Substitutions in an antibody Fv against a phage tail protein

Target, phage tail protein (residues written without a prefix): MSKLEREAMATYLDSTFKRVVASASWVLVGDDIEDMSVELNPDTETTKNILGQTKTRDNGYEPSMDADPFYADPDNKLYPVLRDIALERKKGDACKTLMLEVIVEDTAATNHLAYVREVIVKPQSYGGDTAGLNIPFAVSEDGKFTKGYVSAASLKTGTPEFNEGAAPASDKSTSLA

Starting Fv (heavy chain H:, light chain L:, each numbered sequentially): VH: QVQLQESGPGLVKPSETLSLTCTVSGFSRFPLAVHWVRQAPGKGLEWLGVIFVLLPEKYNTPFTSRLTISVDTSKNQFSLKLSSVTAADTAVYYCAREYRGALYHWGQGTLVTVSS VL: EIVLTQSPDFQSVTPKEKVTITCRASQSVYKYLHWYQQKPDQSPKLLIKHATTLESGIPSRFSGSGSGTDFTLTINSLEAEDAATYYCQQYRGYPRTFGQGTKLEIK

This is the structural model for those sequences.
């Protein structure tokens, strides 16, 4: 097995669409576990996802007429916003939100590398209903992002808390990293 | 190959707590999600819950007050505790590793009998 | 909770026959459904993923079809080693649920 199988990624969108990190309401995108357990392609597929690959088909998510979880879960805070964007054909700033990507390189770590980016969300399908909704990801060409971390504890709550800057130092048993 | 092995006492008295351990070996990557499933003698499979290393746990509704699932990555172990057991909790208990939504690797199962 | 109902509960079959097992969901699970095989005194084994995808190492005589609420597992030209109980399982949501099982016996 390749070394890249030791990596996982969790991707969230801010369902408020207000683009304020401090008040973001992070909603996990894709399947609860498939996104985090998807094997990383050593030919940089994961790197492109971290650095700007569009997630129009909700990676690990089946967006066909077999429908993804967004269509069937009225409790998903992201669903009403995506529905309204698609049905009202919203454009411009109304389609912009924040994306949080949490990069897990060591599942035992107390803090995980994370990035927050501004993204444009464009539904890809309007043929019939919102059941076929896709979420395109766009990353600024200038590569603008805020680097930080998310604690393992906050991930476990289901409401990750993004912290800008370098993670606190771990104990001395990991000092050479 | 990923291997899972359940262990724990085979006999538990009513009203006590059933405790099981699932030990994981042979992995190149520590499992990110492990499910617990049980099967009463002669009956079908019953999903109990899932522990995620990185996300909140989920439990089947009838068990939310009695069941705790945990993980200790430093020991390569997943654990299950079921409190206030009755004879209805007699079953073979399985741990199973999830990958891409499917339960790919199952332990051999361990029979727990609840009896006075 | 999504209830899965399998049919039949039990079937006695002759080798080389075609066998069809159905699984009906109480609400749409789209294609988020797996099939497992459990031989006597063994752990369940993944057979078919995502309604239609045959797991690596599973003989091609097994196939799955369906979406929404109606799913079918088919065994073409049954072999004696296929004597087992078969379970569908939905993974559209939590709690995960299994069908009640279909037991196949070989004459």
């Amino acid at each position: 097995m390749s070394k890249l199988e030791r990596e996982a990624m969790a991707t969230y969108l801010d369902s408020t669409f207000k683009r304020v990190v401090a008040s973001a309401s992070w909603v996990l995108v894709g399947d609860d576990i498939e996104d985090m357990s998807v094997e990383l392609n050593p030919d940089t597929e994961t790197t492109k996802n971290i650095l700007g690959q569009t997630k129009t088909r909700d990676n690990g998510y089946e967006p066909s007429m077999d429908a993804d979880p967004f269509y069937a879960d009225p409790d998903n805070k992201l669903y009403p916003v995506l529905r309204d964007i698609a049905l009202e054909r919203k454009k411009g700033d109304a389609c912009k939100t924040l994306m949080l990507e949490v990069i897990v390189e060591d599942t035992a770590a107390t803090n995980h590398l994370a990035y927050v980016r501004e993204v444009i969300v464009k539904p890809q399908s309007y043929g019939g209903d919102t059941a076929g909704l896709n979420i395109p990801f766009a990353v600024s060409e200038d590569g603008k992002f805020t680097k930080g971390y998310v604690s393992a504890a906050s991930l476990k709550t289901g409401t990750p808390e993004f912290n800008e800057g370098a993670a606190p130092a771990s104990d001395k048993s990991t000092s050479l990293a | 190959q990923v291997q899972l092995q359940e262990s724990g006492p085979g006999l538990v008295k009513p009203s006590e707590t059933l405790s099981l351990t699932c030990t994981v070996s042979g992995f190149s990557r520590f499992p990110l999600a492990v499910h617990w499933v049980r099967q009463a003698p002669g009956k079908g499979l019953e999903w109990l819950g899932v522990i995620f290393v990185l996300l909140p746990e989920k439990y089947n509704t009838p068990f939310t007050s009695r069941l705790t699932i945990s993980v200790d990555t430093s020991k390569n172990q997943f654990s299950l505790k079921l409190s206030s057991v009755t004879a209805a909790d007699t079953a073979v208990y399985y741990c199973a590793r999830e990958y891409r939504g499917a339960l790919y690797h199952w332990g051999q199962g361990t029979l727990v009998t609840v009896s006075s | 909770e999504i209830v899965l109902t399998q049919s039949p509960d039990f079937q006695s079959v002759t080798p080389k026959e075609k066998v069809t097992i159905t699984c009906r969901a109480s609400q749409s699970v789209y294609k988020y459904l797996h099939w497992y095989q459990q031989k006597p005194d063994q752990s369940p084994k993944l057979l078919i993923k995502h309604a239609t995808t045959l797991e690596s190492g599973i003989p091609s005589r097994f196939s799955g079809s369906g979406s929404g609420t109606d799913f079918t597992l088919t065994i073409n030209s049954l072999e004696a080693e296929d004597a087992a109980t078969y379970y569908c399982q939905q993974y559209r949501g939590y709690p995960r649920t299994f069908g009640q099982g279909t037991k196949l016996e070989i004459k």

Nothing was measured at the bench; all structures and effects on binding were computed predictions.

1. Following substitution of L to M at position H:54, the predicted complex was about as stable as the starting one. In CDR-H2, H:L54 had rested against V104. The longer methionine also reached I33, T107 and L155, and a shift in pose brought H:L32 against I33. The wider contact gave no clear advantage, and the starting design was kept.

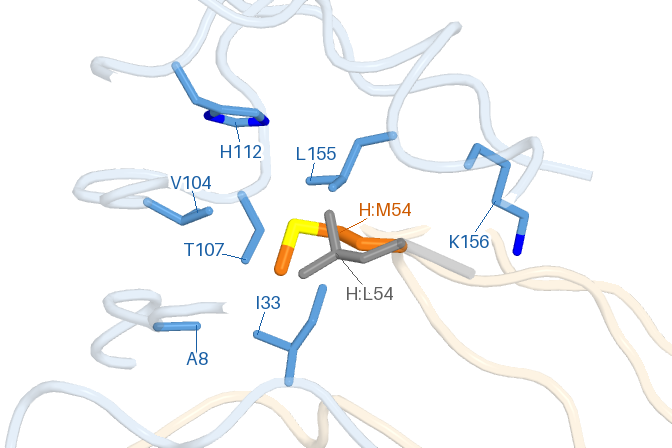
L to M at position H:54 near I33, V104, T107 and L155, with the old side chain gray, the new one orange and target residues blue. Each close-up shows one of several predicted models, with close polar atoms joined by dashes; the text counts only contacts that most of the models share.

2. This design combined S to R at position H:28 with A to L at position H:33, and its predicted binding was weaker than that of the best design so far. In CDR-H1, H:S28 had only grazed E5, and H:A33 had made no lasting target contact. The variant could not be placed reliably, so contacts did not explain the loss. Both substitutions were dropped.

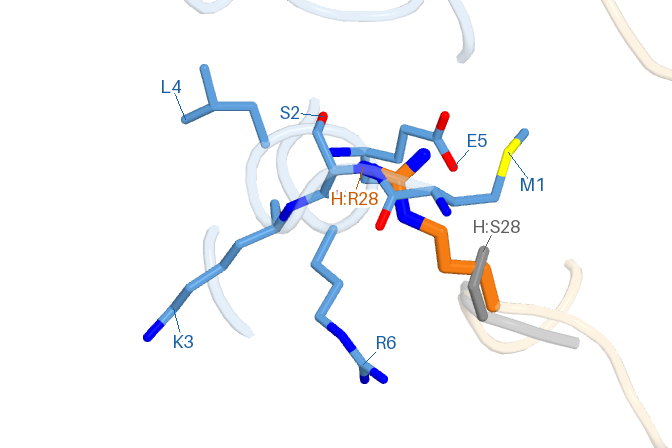
S to R at position H:28, laid onto the earlier pose beside K3, L4, E5 and R6.

3. Assessed S to R at position H:28, P to V at position H:56 and Y to N at position L:94; the binder was predicted to underperform the best design so far. H:P56 in CDR-H2 had lain against K156, T157 and G158, while H:S28 brushed E5 and L:Y94 in CDR-L3 brushed D32. The new pose was uncertain. Removing proline may have loosened a contacting loop, but its effect was not isolated. None was kept.

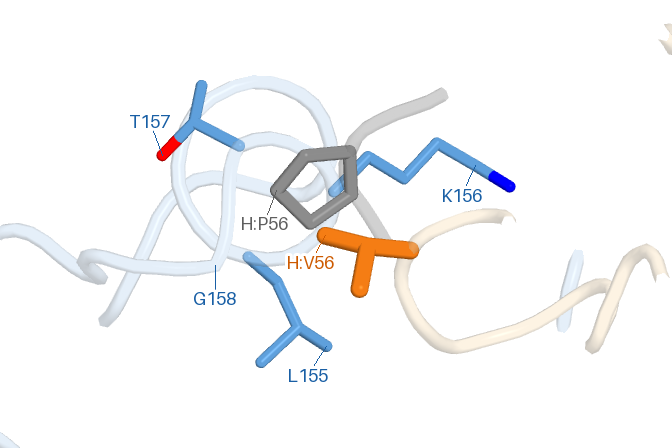
P to V at position H:56, with L155, K156, T157 and G158.

4. Following G to F at position H:101 and Y to M at position L:30, the modelled complex was less stable than with the best design so far. H:G101 in CDR-H3 had made marginal contact with E34, as had L:Y30 in CDR-L1 with Y71. A bulky ring can strain a loop built around glycine, but without a dependable pose the cause stayed open. Neither was retained.

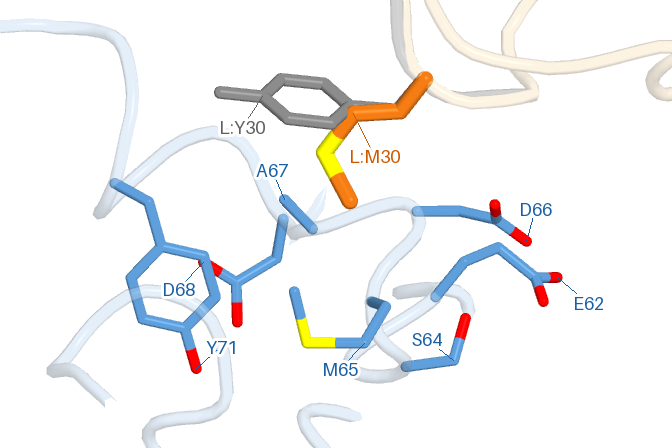
Y to M at position L:30, overlaid on the earlier pose near D66, D68 and Y71.

5. The variant with E to D at position H:57 had stronger predicted binding than the best design so far. This CDR-H2 residue formed a salt bridge with K156 both before and after. Aspartate carries the same charge on a shorter side chain, and the contacts did not reveal why it was preferred here. H:D57 was carried forward.

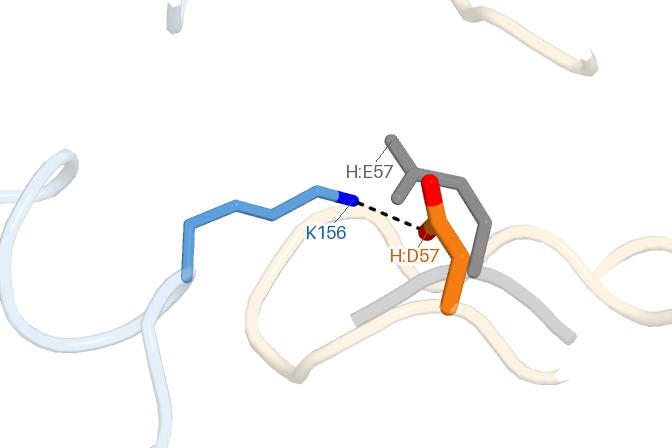
E to D at position H:57, beside K156.

6. Assessed R to Y at position H:29 and V to W at position H:53; the binder was predicted to fall behind the best design so far. In CDR-H1, H:R29 had leaned on R6 and E7, whereas tyrosine lay along K3, L4, E5 and R6. In CDR-H2, H:W53 kept valine's contact with T107 and added L176. The pose moved, setting H:L32 against A8 and H:L54 against A10, pairing L:R92 with D73, and separating H:E98 from the like-charged D32. These apparent gains did not explain the decline, and the design was set aside.

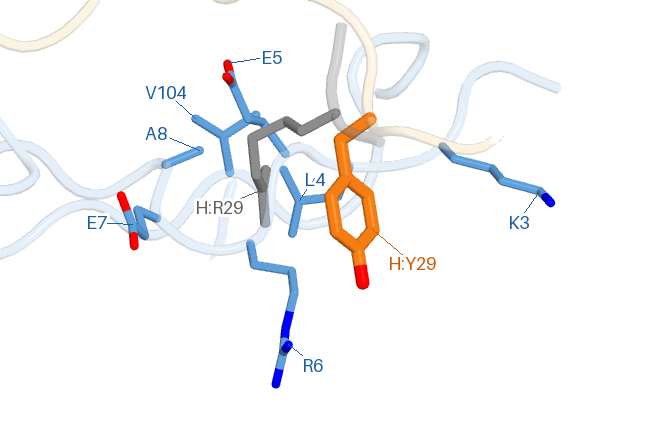
R to Y at position H:29, with the target stretch from K3 to A8.

7. Following L to Y at position H:32, P to I at position H:56 and Y to N at position H:99, the predicted complex was far less stable than with the best design so far. H:L32 in CDR-H1 had contacted I33, H:P56 had met K156 and G158, and H:Y99 in CDR-H3 had skimmed D32. No trustworthy pose emerged. Disturbed nonpolar packing was a plausible cause, though no single substitution could be blamed. All were discarded.

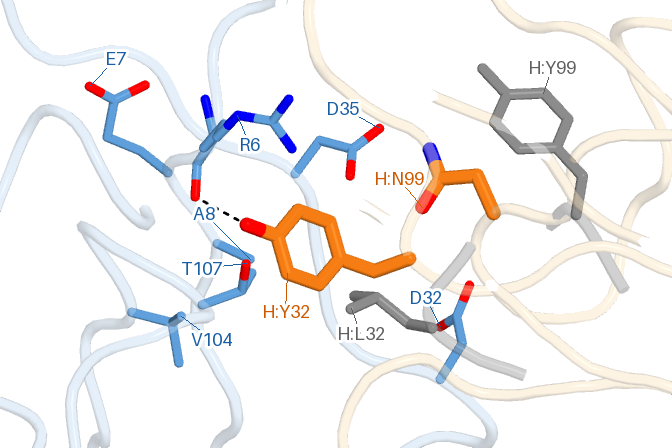
L to Y at position H:32 and Y to N at position H:99, near A8, D32, D35 and T107.

8. This design carried F to Y at position H:52, E to Q at position H:98 and Y to W at position L:91, and its computed binding was stronger than that of the best design so far. H:Y52 in CDR-H2 kept the backbone hydrogen bond to K156 and now also packed against and hydrogen-bonded to D32. In CDR-H3, H:E98 had held a negative charge near D32, whereas neutral H:Q98 lightly touched D32 and I33. In CDR-L3, L:W91 just reached D32, where tyrosine had made no steady contact. Elsewhere, H:L54 met H112 and L:R92 formed a salt bridge with D73. Offering D32 a donor while removing a repulsion probably helped, although the contributions were not separated. All three were carried forward.

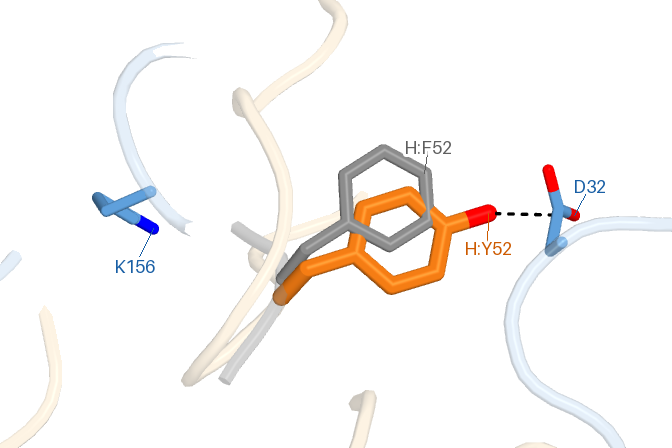
F to Y at position H:52, with D32 and K156.

9. Assessed S to G at position H:28 and R to T at position H:29; the binder was predicted to perform much like the best design so far. H:S28 had hydrogen-bonded to the E5 backbone, and glycine did so through its own backbone. H:R29 had bonded to the R6 backbone and formed a salt bridge with D35, while threonine only brushed E5, E7 and S37. In the shifted pose, H:V24 met L4, and H:F30 lay against R6 and made a backbone bond with E5. These gains may have offset the loss of the arginine contacts, of H:Y52 with D32 and of H:L54 with H112. Neither substitution was adopted.

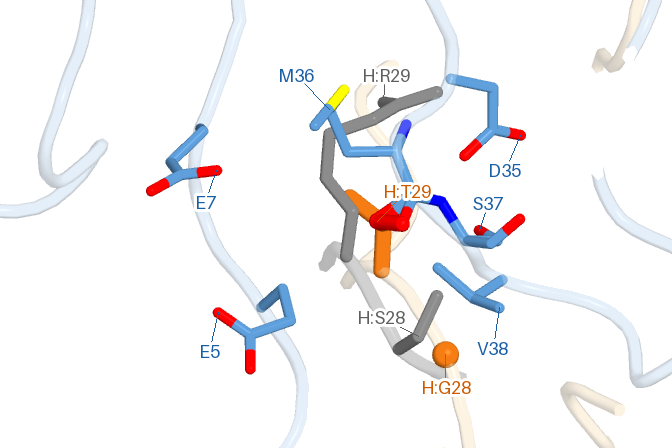
S to G at position H:28 and R to T at position H:29 near E5, E7, D35 and S37, with the old binder laid onto the new pose.

10. Following Y to P at position H:52, the modelled complex was less stable than with the best design so far. Proline preserved the backbone bond to K156 but gave up the packing and hydrogen bond with D32, and H:L54 lost H112. This suggested that the aromatic side chain contributed beyond its backbone, though proline may also have distorted the loop. H:Y52 stayed.

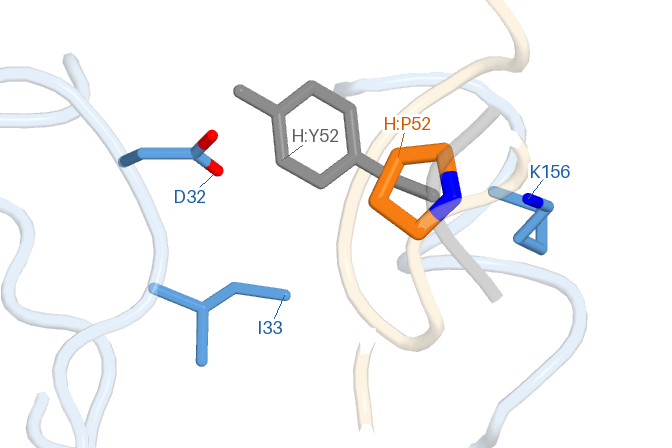
Y to P at position H:52, with D32, I33 and K156.

11. The variant combining D to E at position H:57 with Y to D at position H:104 had far stronger predicted binding than the best design so far. H:E57 kept the salt bridge with K156, and position H:104 in CDR-H3 had no steady target contact with either residue. The pose changed: H:Y99 settled against E5, H:R100 met D35 and L:W91 hydrogen-bonded to D32, while L:Y32 left Y71. Since glutamate had been the poorer option in design 5, an indirect effect of H:D104 on the loop seemed plausible, but it was not tested alone. Both were carried forward.

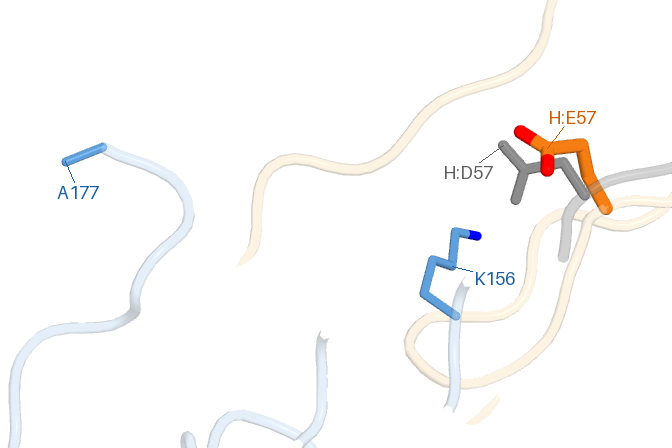
D to E at position H:57, with K156 and A177.

12. Assessed R to Y at position H:29, L to I at position H:55 and Y to R at position H:99; the binder was predicted to fall far below the best design so far. H:R29 had contacted E5 and E105, bonded to the E7 backbone and paired with D35; tyrosine lay against E5 and R6 and hydrogen-bonded to R6. In CDR-H2, H:I55 retained I33 and the backbone bond to K156 but traded L28 and D32 for L155. H:Y99 had covered E5 and D35, whereas arginine scarcely reached E34. The altered pose added backbone bonds from H:R100 and H:G101 to E34 but broke CDR-H1 contacts with E5, A8 and T107. That loosening may have outweighed the gains, and the design was rejected.

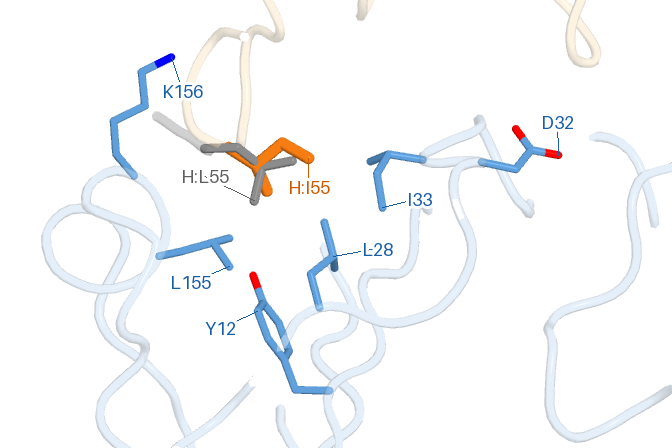
L to I at position H:55, among L28, D32, I33, L155 and K156.

13. Following R to K at position H:29, the predicted complex was far less stable than with the best design so far. Lysine kept the charge, yet only a faint touch on E5 remained of arginine's contacts with E5, E7, D35 and E105. As the pose shifted, H:L55 gained L155, but H:S28 lost its bond to E5 and H:F30 left T107. Arginine's broad guanidinium group, which can engage a carboxylate and a backbone together, apparently anchored CDR-H1 in this background. H:R29 was kept.

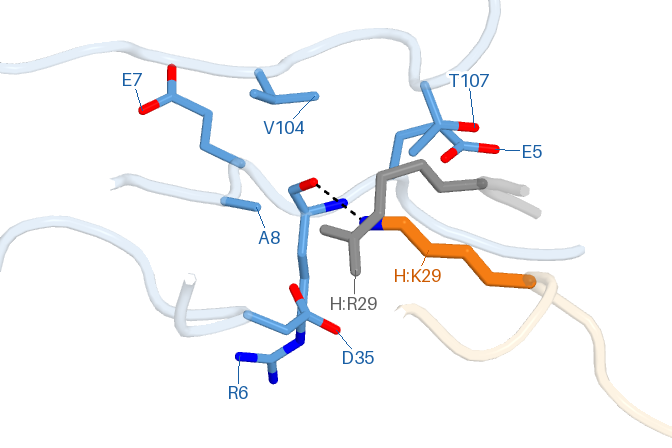
R to K at position H:29, near E5, E7, D35 and T107.

14. This design paired F to T at position H:30 with H to F at position L:50, and its computed binding was far weaker than that of the best design so far. H:F30 had held T107 through packing and a backbone hydrogen bond, and threonine made no lasting contact. Position L:50 in CDR-L2 had no steady contact in either form. The pose moved, adding contacts of H:L55 with L155 and L:Y32 with Y71, but breaking the hydrogen bonds of H:S28 to E5 and H:Y52 to D32 and parting H:L32 from I33. Losing the H:F30 ring was the more direct explanation, though L:F50 could not be excluded. Both were dropped.

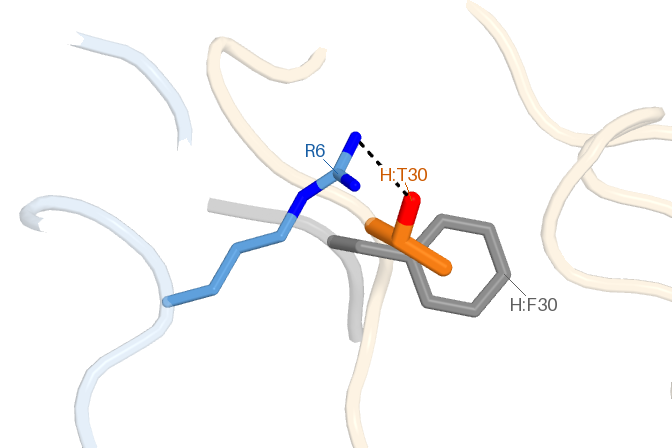
F to T at position H:30 near R6, with the old binder overlaid on the new pose.

15. Assessed Y to L at position L:30; the binder was predicted to perform about as well as the best design so far. Leucine maintained the packing against Y71 but lost tyrosine's hydrogen bond to N134, suggesting that this bond added little. H:Y52 and the other accepted substitutions remained, and L:Y30 was retained.

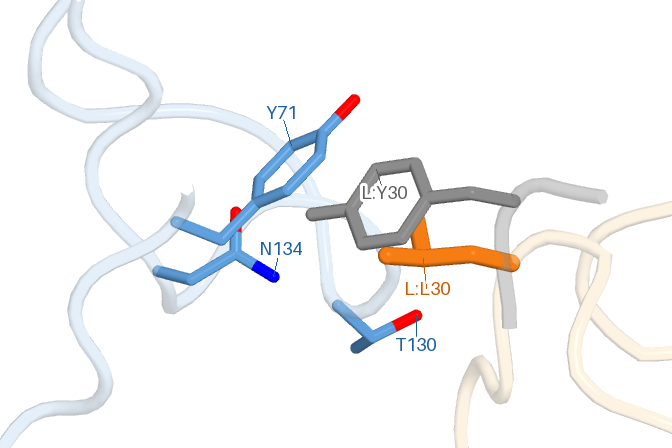
Y to L at position L:30, with Y71, T130 and N134.

The best design overall was design 11: VH: QVQLQESGPGLVKPSETLSLTCTVSGFSRFPLAVHWVRQAPGKGLEWLGVIYVLLPEKYNTPFTSRLTISVDTSKNQFSLKLSSVTAADTAVYYCARQYRGALDHWGQGTLVTVSS VL: EIVLTQSPDFQSVTPKEKVTITCRASQSVYKYLHWYQQKPDQSPKLLIKHATTLESGIPSRFSGSGSGTDFTLTINSLEAEDAATYYCQQWRGYPRTFGQGTKLEIK

Its predicted binding was far stronger than that of the start, and its interface was modelled with confidence. It differed by F to Y at position H:52, E to Q at position H:98, Y to D at position H:104 and Y to W at position L:91, with H:57 back at glutamate.

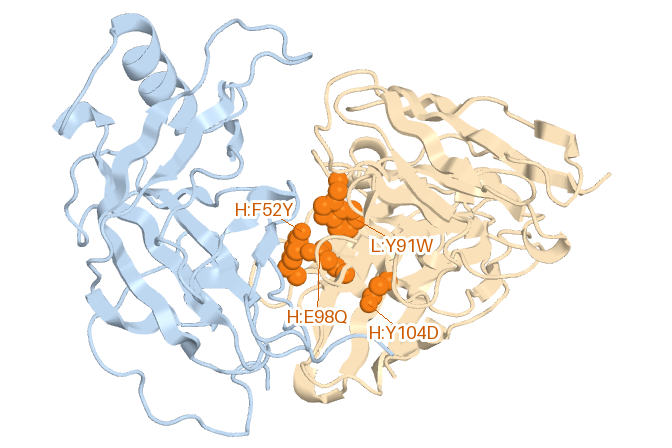
The whole final complex, with the target pale blue, the binder pale orange and side chains that differ from the start as orange spheres.

The predictions favored a binder that met the target's acidic loops with positive charges and hydrogen-bond donors. H:Y52, H:Q98, L:W91 and L:R96 surrounded D32, while H:R29 paired with D35, H:R97 with E5, L:K31 with D68 and L:R92 with D73. Nonpolar side chains supplied packing: H:F30 and H:V53 on T107, H:L32 and H:L55 on I33, and H:L54 against V104, H112, A152 and L155. K156 was held by the CDR-H2 backbone, H:P56 and an acidic residue at H:57. Aspartate at H:104 accompanied the largest gain without steadily touching the target.

Methionine at H:54, leucine at L:30 and the pair H:G28 and H:T29 were tolerated where tried, that pair in an earlier background with a rearranged pose. In the final pose the predictions favored arginine specifically at H:29, where even lysine failed to substitute. They disfavored proline at H:52 and, less certainly because the substitutions came in groups, an acid beside D32, arginine at H:28, tyrosine at H:29, and the loss of H:F30 or H:P56.